The target, the DNA mismatch repair protein MutT from Bacillales: MKKWFGSAAICVNDNYEVLMVRAKESDTWEVPSGSIEEGETPEECCVREVREETGYTVEVKELLFVKTSVIEEVNVKAHYFLVEIVGESTGIEDPDEIIDEVDWKSLSEIVKHKLTYAEDEKILANIVKSQMLHG

The starting design, a 66-residue minibinder with three helices: QLSEEERARLLRELFREFLAEIEKVYSREEELEVTRRFVRRFKAAGFSEYIAFLYKLARKLAPVAQ

Structure prediction before any mutation:
């Protein structure tokens, strides 16, 4: 059975919106994410994928959890990190032109869209509400 | 007009074909070409919700992936 190991970034701004992306030809939204490369830590992967997919430079603040799932005979393991922006966006540097759109979405906007991973809706809601309570 | 059973079978077959082809590519150009071809096939078959995952799988499973 094939394996996919990766990192995903949850970035919440001062307006409590989540940084999200949508791939070309896709109708689903997700947080920035991608596979860990040889010699790369999960944290390094997280920072690289945010940079590539959104143009933002981020710092990892915390590992929130590791999500495991099986999608069509692929074992998926994704490290979900809370991240903070530390540099301005310089534009998407996705050399394969996979990402079509980058947006900041409130929880009310998120629930109106189909997500690549349906379980992430509840996860994102919990994280955003935690940020509202603890700043 | 496919039944739920027929759709599930079609999805599994499309994924199996994708995985078999993507593991044989040895250049970035081939990876992108194979992936985009299957993105079109998934979209045409009504499986657009899996398109983002195809991109992720290609970047991990192709021999030329980073």
């Amino acid at each position: 059975m094939k394996k996919w190991f990766g990192s995903a970034a949850i970035c919440v701004n001062d307006n409590y919106e989540v940084l999200m992306v949508r791939a070309k030809e896709s109708d689903t939204w997700e947080v920035p994410s991608g596979s860990i490369e040889e010699g790369e830590t999960p944290e390094e992967c997280c920072v690289r994928e945010v940079r590539e997919e959104t143009g933002y430079t981020v710092e990892v603040k915390e590992l929130l959890f590791v999500k495991t799932s099986v999608i069509e005979e692929v074992n998926v393991k994704a490290h979900y990190f809370l991240v903070e922006i530390v540099g301005e966006s310089t534009g998407i540097e996705d050399p394969d032109e996979i990402i079509d759109e980058v947006d900041w979405k409130s929880l009310s906007e998120i629930v109106k869209h189909k997500l690549t991973y349906a379980e992430d809706e509840k996860i994102l809601a919990n994280i955003v509400k935690s940020q509202m309570l603890h700043g | 007009q496919l039944s739920e059973e027929e759709r599930a079978r079609l999805l599994r077959e499309l994924f199996r074909e994708f995985l078999a082809e993507i593991e044989k590519v040895y250049s970035r150009e081939e990876e992108l070409e194979v992936t985009r071809r299957f993105v079109r096939r998934f979209k045409a078959a009504g499986f657009s919700e899996y398109i983002a995952f195809l991109y992720k799988l290609a970047r991990k499973l192709a021999p030329v992936a980073q």

The site spans strands and loops. The target's strands offer nonpolar surface at W4, I71, V74 and V76, along with the charged K2 and E30, while its loops carry the acidic E25, E72 and D96. Binder helix 3 reaches both strands and loops. Helix 1 meets target K2 and E72, and helix 2 meets target E25 and D96.

Every structure and every shift in binding here is computed, with no measurement to confirm it. Each mutant is compared with the working design, the best so far, from which it is made. Residues belong to the binder unless marked as the target's.

## Positions 53 and 56

What happens when F53Y and K56Y put tyrosines on helix 3?

Prediction: The modelled interface deteriorates sharply, and the mutant cannot be placed reliably. F53 normally rests against target I71, V74 and V76, while K56 forms a salt bridge with target E30 and hydrogen bonds to target S33. A hydroxyl on that greasy patch or the loss of charge could each be costly.

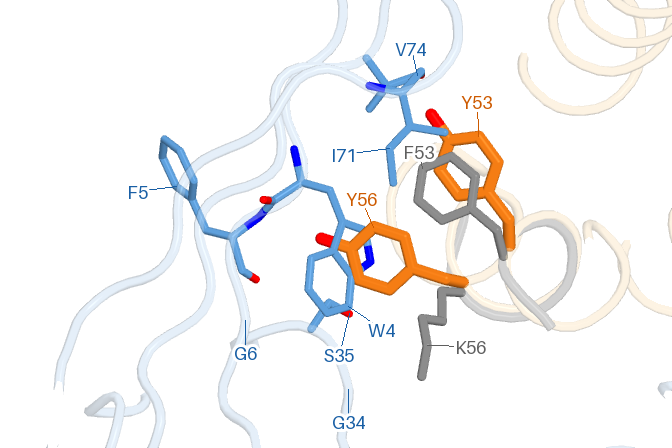
K56Y and F53Y overlaid on the earlier pose near target W4, S35, I71 and V74, with old side chains gray, new ones orange and target residues blue. Here and below, any dashes link polar atoms that lie close in one sampled model; some don't hold up in repeat predictions, and the text doesn't count them.

## Positions 49 and 57

How does helix 3 respond to E49K and L57D?

Prediction: There is a large deterioration, with no dependable binding pose. E49 only grazes the target, but L57 lies against target V74. The aspartate is the likelier culprit, since burying a charge against valine strips away water without supplying a partner.

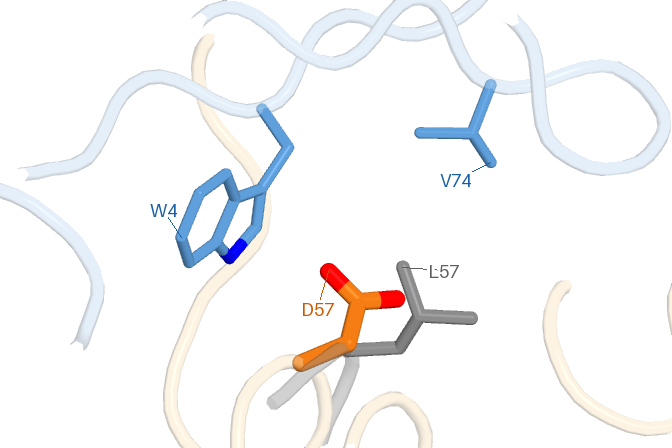
L57D beside target W4 and V74.

## Positions 49 and 60

And E49Q with K60H, on the same helix?

Prediction: The modelled interface improves. H60 keeps the lysine's packing against target W4 and S35 and adds a hydrogen bond to the backbone of target K3, although L61 slips off target K2. Q49 remains peripheral, but removes a negative charge near target D27. Either mutation may help, and both enter the working design.

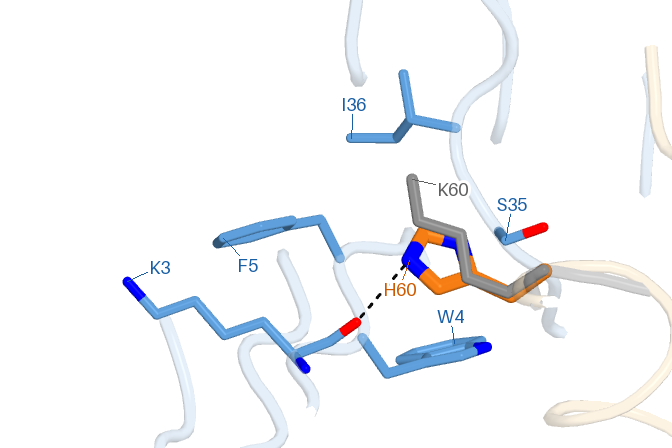
K60H with target K3, W4 and S35.

## Positions 16, 51 and 61

What follows from R16V, I51K and L61S together?

Prediction: The interface deteriorates badly, leaving no trustworthy model of the complex. Valine cannot reproduce the salt bridge from R16 to target E73, and lysine replaces a branched side chain fitted against target E25 and S26. L61 has little contact to lose. The blame cannot be divided.

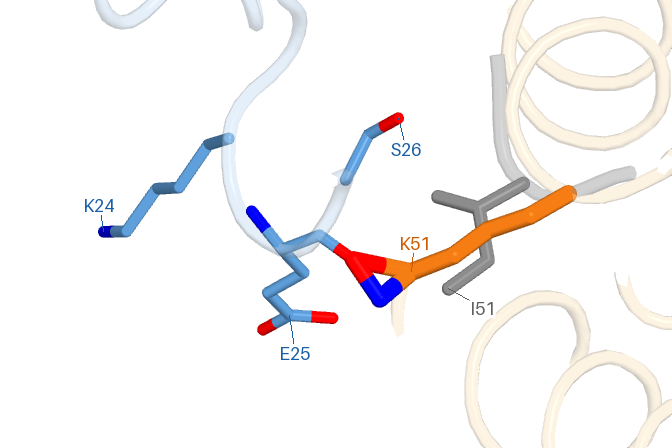
I51K beside target K24, E25 and S26.

## Positions 15, 51 and 53

Where do F15Y, I51N and F53L take the design?

Prediction: The modelled interface deteriorates greatly. Y15 still lies against target E72, and N51 trades packing for a hydrogen bond to the backbone of target E25. L53 reaches target I71 but loses target V74 and V76, suggesting that leucine covers this patch less well than a ring. The bridge from R16 to target E73 also goes.

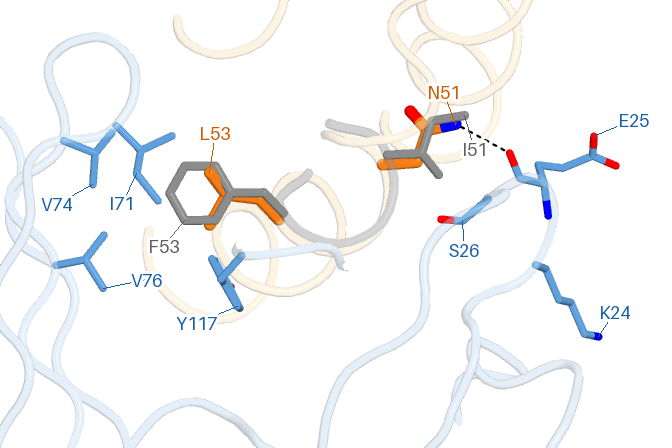
F53L and I51N with target E25, S26, I71, V74 and V76.

## Positions 43, 59 and 61

K43R, R59K and L61F each preserve charge or nonpolar character. Do they matter?

Prediction: Yes, the modelled interface improves. R43 and K59 retain the salt bridges to target E25 and D96, respectively. Where leucine merely skims target K3, F61 settles against target K2 and K3, and L19 now meets target K2 too. The larger ring plausibly helps, though it is not tested alone. All three mutations join the working design.

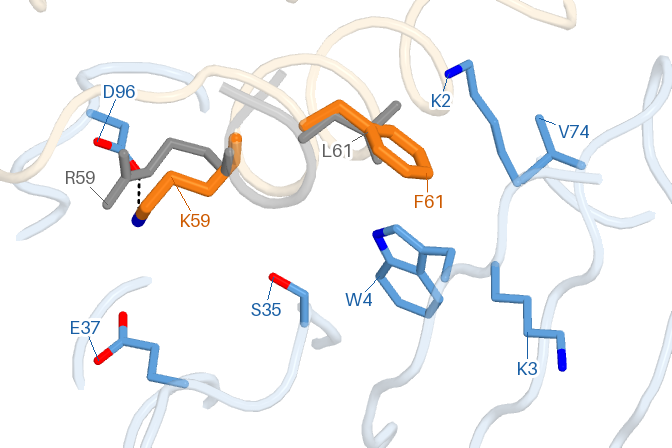
R59K and L61F with target K2, K3 and D96.

## Positions 32, 39 and 55

What about L32I and V39A on helix 2, with Y55R on helix 3?

Prediction: The modelled interface deteriorates. Position 32 loses only a faint contact, but A39 nearly lets go of target E25. R55 keeps the hydrogen bond to the backbone of target K24, leaves target A23 and pairs with target E25. R36 also pairs with that glutamate, while R43 releases it. The new bridges apparently fail to cover the losses.

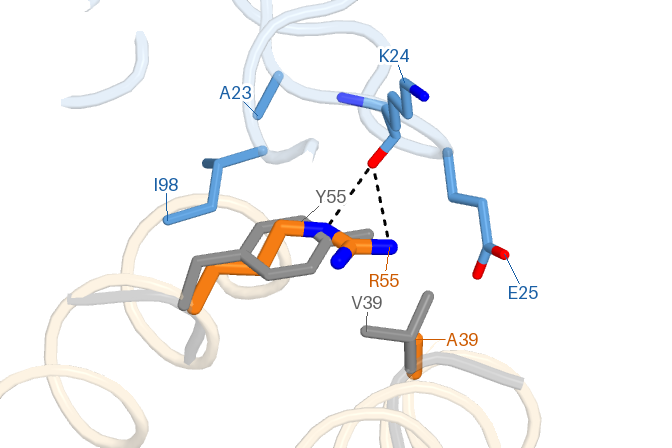
Y55R and V39A with target A23, K24, E25 and I98.

## Positions 15 and 56

How does F15Y fare alongside K56L?

Prediction: Deterioration is severe, and the binder's placement becomes uncertain. Y15 can sit against target E72 in an earlier mutant, so suspicion falls on L56. Leucine might mimic the lysine's packing against target W4 and Y117, but offers no amino group to target E30 or S33.

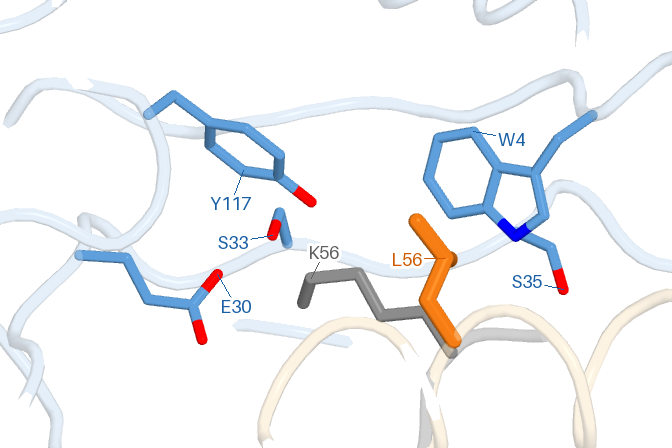
K56L overlaid on the earlier pose, among target W4, E30, S33 and Y117.

## Positions 19 and 55

What if Y55R comes with L19F?

Prediction: The modelled interface holds about level. F19 adds target V74 to its contact with target K2, and R55 again exchanges packing on target A23 for a bridge to target E25. Other contacts fade, including the backbone hydrogen bond from K56 to target W4, so gains and losses may cancel. Neither mutation is kept.

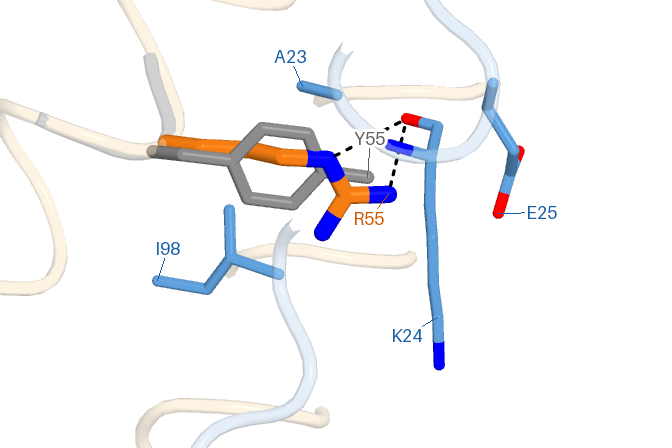
Y55R beside target A23, K24, E25 and I98.

## Positions 19 and 48

Does pairing L19F with S48T make a difference?

Prediction: Little changes overall. F19 again reaches target V74, and T48, on helix 3, keeps serine's hydrogen bond to target D27 while adding another to target K114. Perhaps offsetting this, R16 parts from target E73 and F61 from target K3. The working design stands.

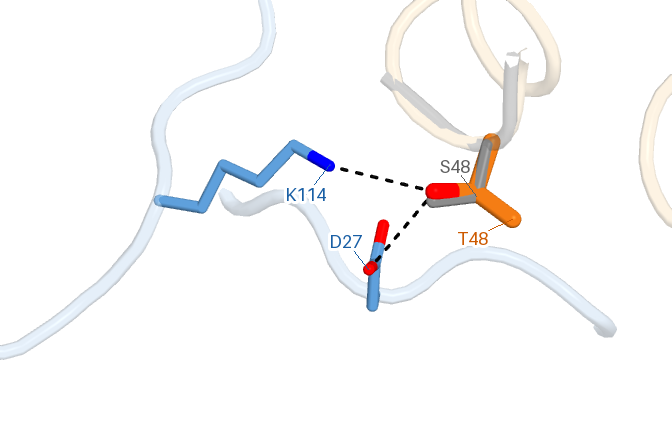
S48T with target D27 and K114.

## Positions 19, 48 and 55

What do L19F, S48T and Y55R yield in combination?

Prediction: The modelled interface is about as good as before. F19 and R55 repeat their new contacts and the same losses recur elsewhere, while T48 bonds only to target D27. These mutations seem tolerated, but none is carried forward.

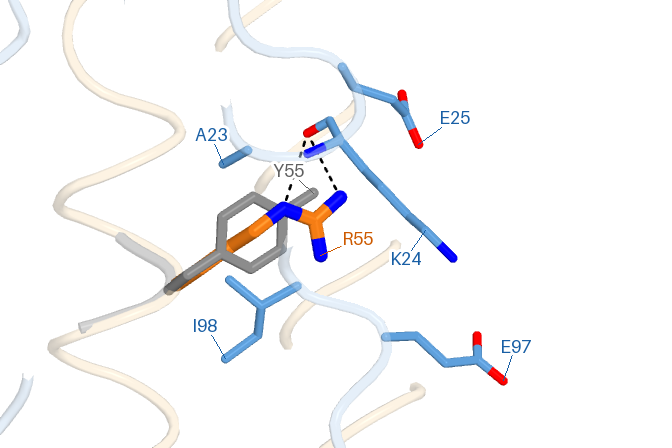
Y55R near target A23, K24, E25, E97 and I98.

## Positions 31 and 63

What comes of E31Q in helix 2 and P63K in the closing loop?

Prediction: There is no appreciable change. Neither position touches the target steadily, before or after. Making the binder more positive seems to achieve little at these spots, and the working design stays.

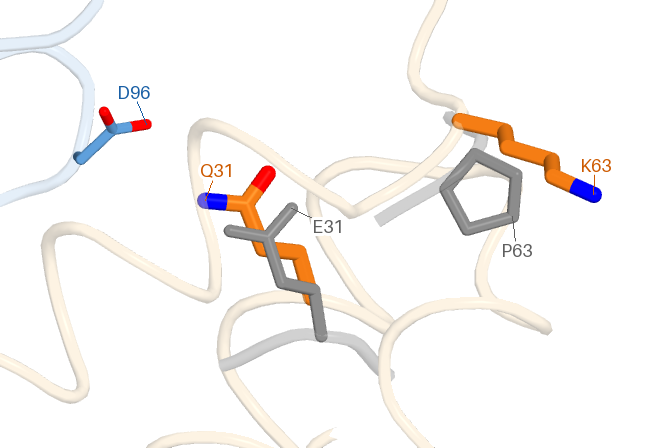
E31Q and P63K with target D96.

## Positions 12, 28 and 56

How do R12K, R28K and K56F play out?

Prediction: The modelled interface deteriorates steeply, and no convincing pose emerges. R12 is marginal, and lysine at 28 preserves the charge that pairs with target D96. Phenylalanine at 56 removes the partner of target E30, making it the leading suspect.

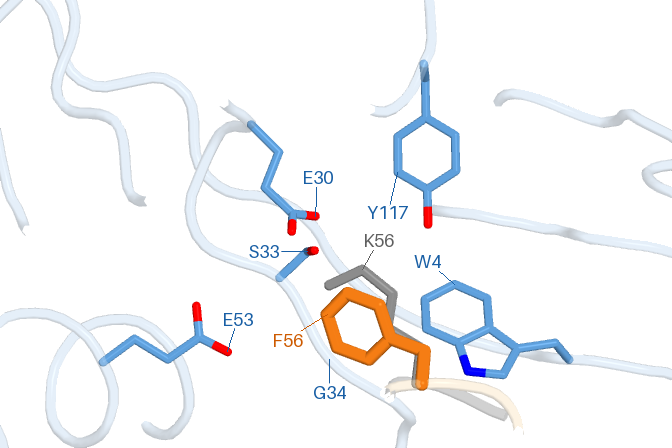
K56F among target W4, E30, S33 and Y117.

## Positions 15, 23 and 53

What is the effect of F15Y, E23I and F53Q?

Prediction: This mutant's modelled interface deteriorates. Y15 gains contact with target I71, but I23 forfeits the salt bridge to target K2. Q53 lies against target I71 and Y117, abandoning target V74 and V76. A polar amide probably suits those valines less well than phenylalanine does.

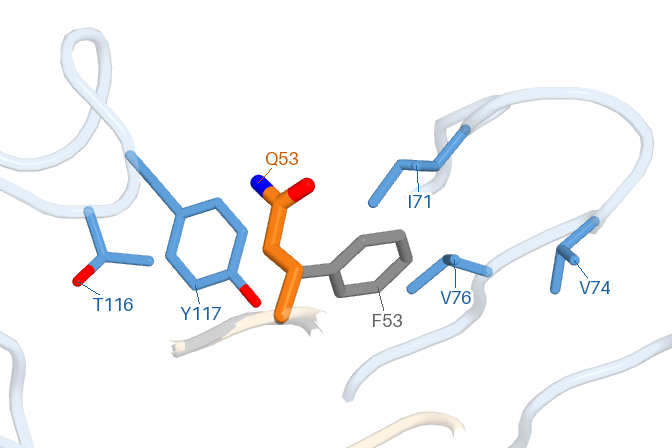
F53Q with target I71, V74, V76 and Y117.

## Positions 15, 43 and 61

Suppose the mutations are F15E, R43D and F61N. What then?

Prediction: A major deterioration follows, without a credible bound arrangement. Acids replace the ring next to target E72 and the arginine paired with target E25, so repulsion is likely at both. N61 also gives up the ring that covers target K2 and K3.

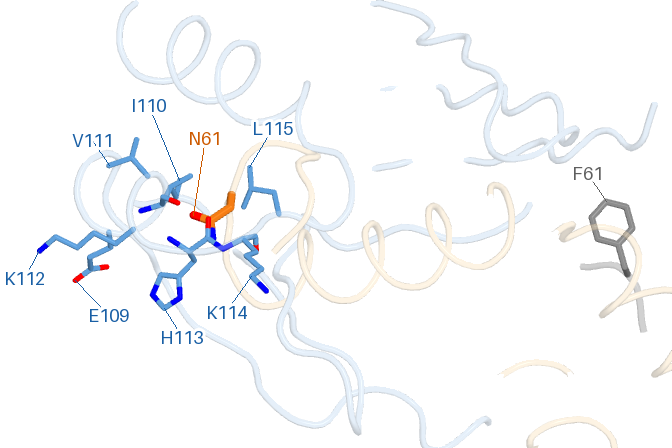
F61N overlaid on the earlier pose, with target residues E109 through L115.

## Positions 15, 59 and 61

Which way do F15Q, K59Y and F61R move things?

Prediction: The modelled interface deteriorates heavily. Q15 stays against target E72. Y59 contacts target D96 and I98, but a hydrogen bond replaces the salt bridge. R61 finds no lasting contact, perhaps repelled by target K2 and K3, and on helix 1, L11, R16 and L19 all lose their partners.

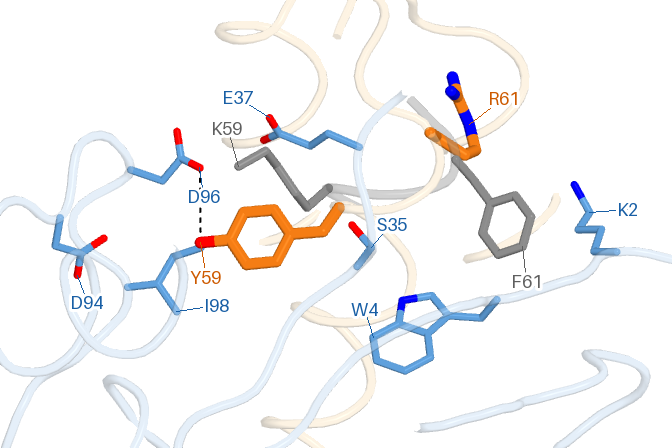
K59Y and F61R with target K2, W4, D96 and I98.

## Positions 11, 23 and 61

What do the aromatic mutations L11F, E23F and F61Y bring?

Prediction: They make the modelled interface deteriorate. F11 adds target I71 to its contacts, and Y61 hydrogen bonds to the backbone of target K3. However, F23 swaps the salt bridge with target K2 for packing, and K56 loses its backbone bond to target W4 and its contact with target Y117. These losses may outweigh the additions.

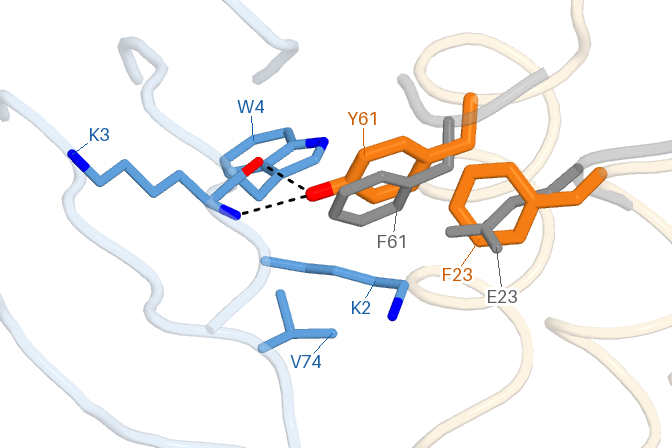
F61Y and E23F with target K2, K3, W4 and V74.

## Positions 16 and 19

How does helix 1 take R16F and L19I?

Prediction: The modelled interface neither improves nor deteriorates appreciably. I19 rests against target K2 as leucine does. F16 gives up the bridge to target E73 and finds no replacement, which suggests that this bridge is dispensable. The mutations are not retained.

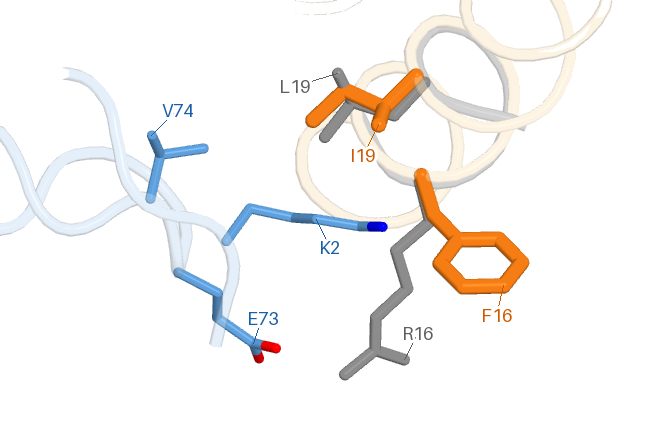
L19I and R16F with target K2, E73 and V74.

## Positions 57 and 61

What results from L57N and F61H on helix 3?

Prediction: The modelled interface deteriorates by a wide margin. Both new residues lean on target W4, with N57 leaving target V74 and H61 leaving target K2 and K3. Farther along, Y55 loses its hold on target A23 and K24, hinting that the more polar face seats the helix differently.

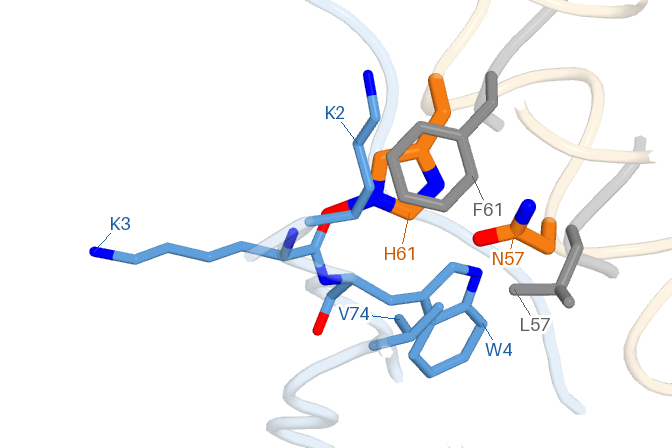
F61H and L57N with target K2, K3, W4 and V74.

## What the target asks of a binder

The best design carries K43R, E49Q, R59K, K60H and L61F, and its modelled interface is confidently placed and greatly improved over the start: QLSEEERARLLRELFREFLAEIEKVYSREEELEVTRRFVRRFRAAGFSQYIAFLYKLAKHFAPVAQ

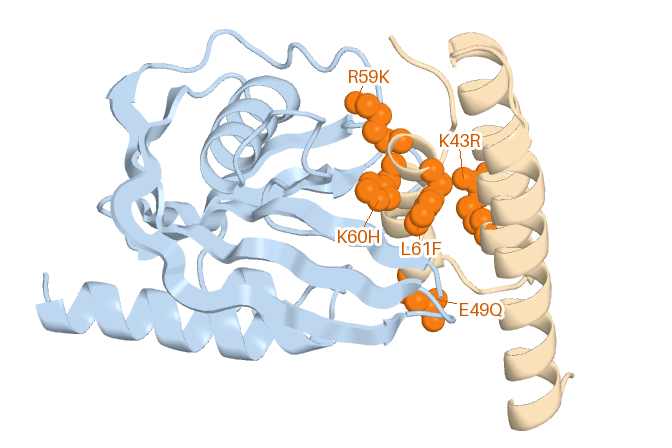
The final complex, with the target pale blue, the binder pale orange and side chains that differ from the start as orange spheres.

The predictions favor an interface carried by helix 3. They prefer phenylalanine at 53 and leucine at 57 for the nonpolar patch around target V74, isoleucine at 51 against target E25 and S26, and lysine at 56, whose chain lies along target W4 while its charge meets target E30. Near target K2, K3 and W4, they favor histidine at 60 and phenylalanine at 61. Since mutations always come in groups, each preference is an inference.

Around this core, the predictions favor complementary charges: positive at 43 for target E25, positive at 28 and 59 for target D96, and negative at 23 for target K2. Positions 16, 19, 31, 48 and 63 appear more forgiving, as does 55 in some combinations.

The predictions weigh against an uncharged residue at 56, polar replacements at 51, 53, 57 or 61, and acids facing the target's acidic loops. They favor preserving the fit of helix 3 over collecting extra contacts at its edges.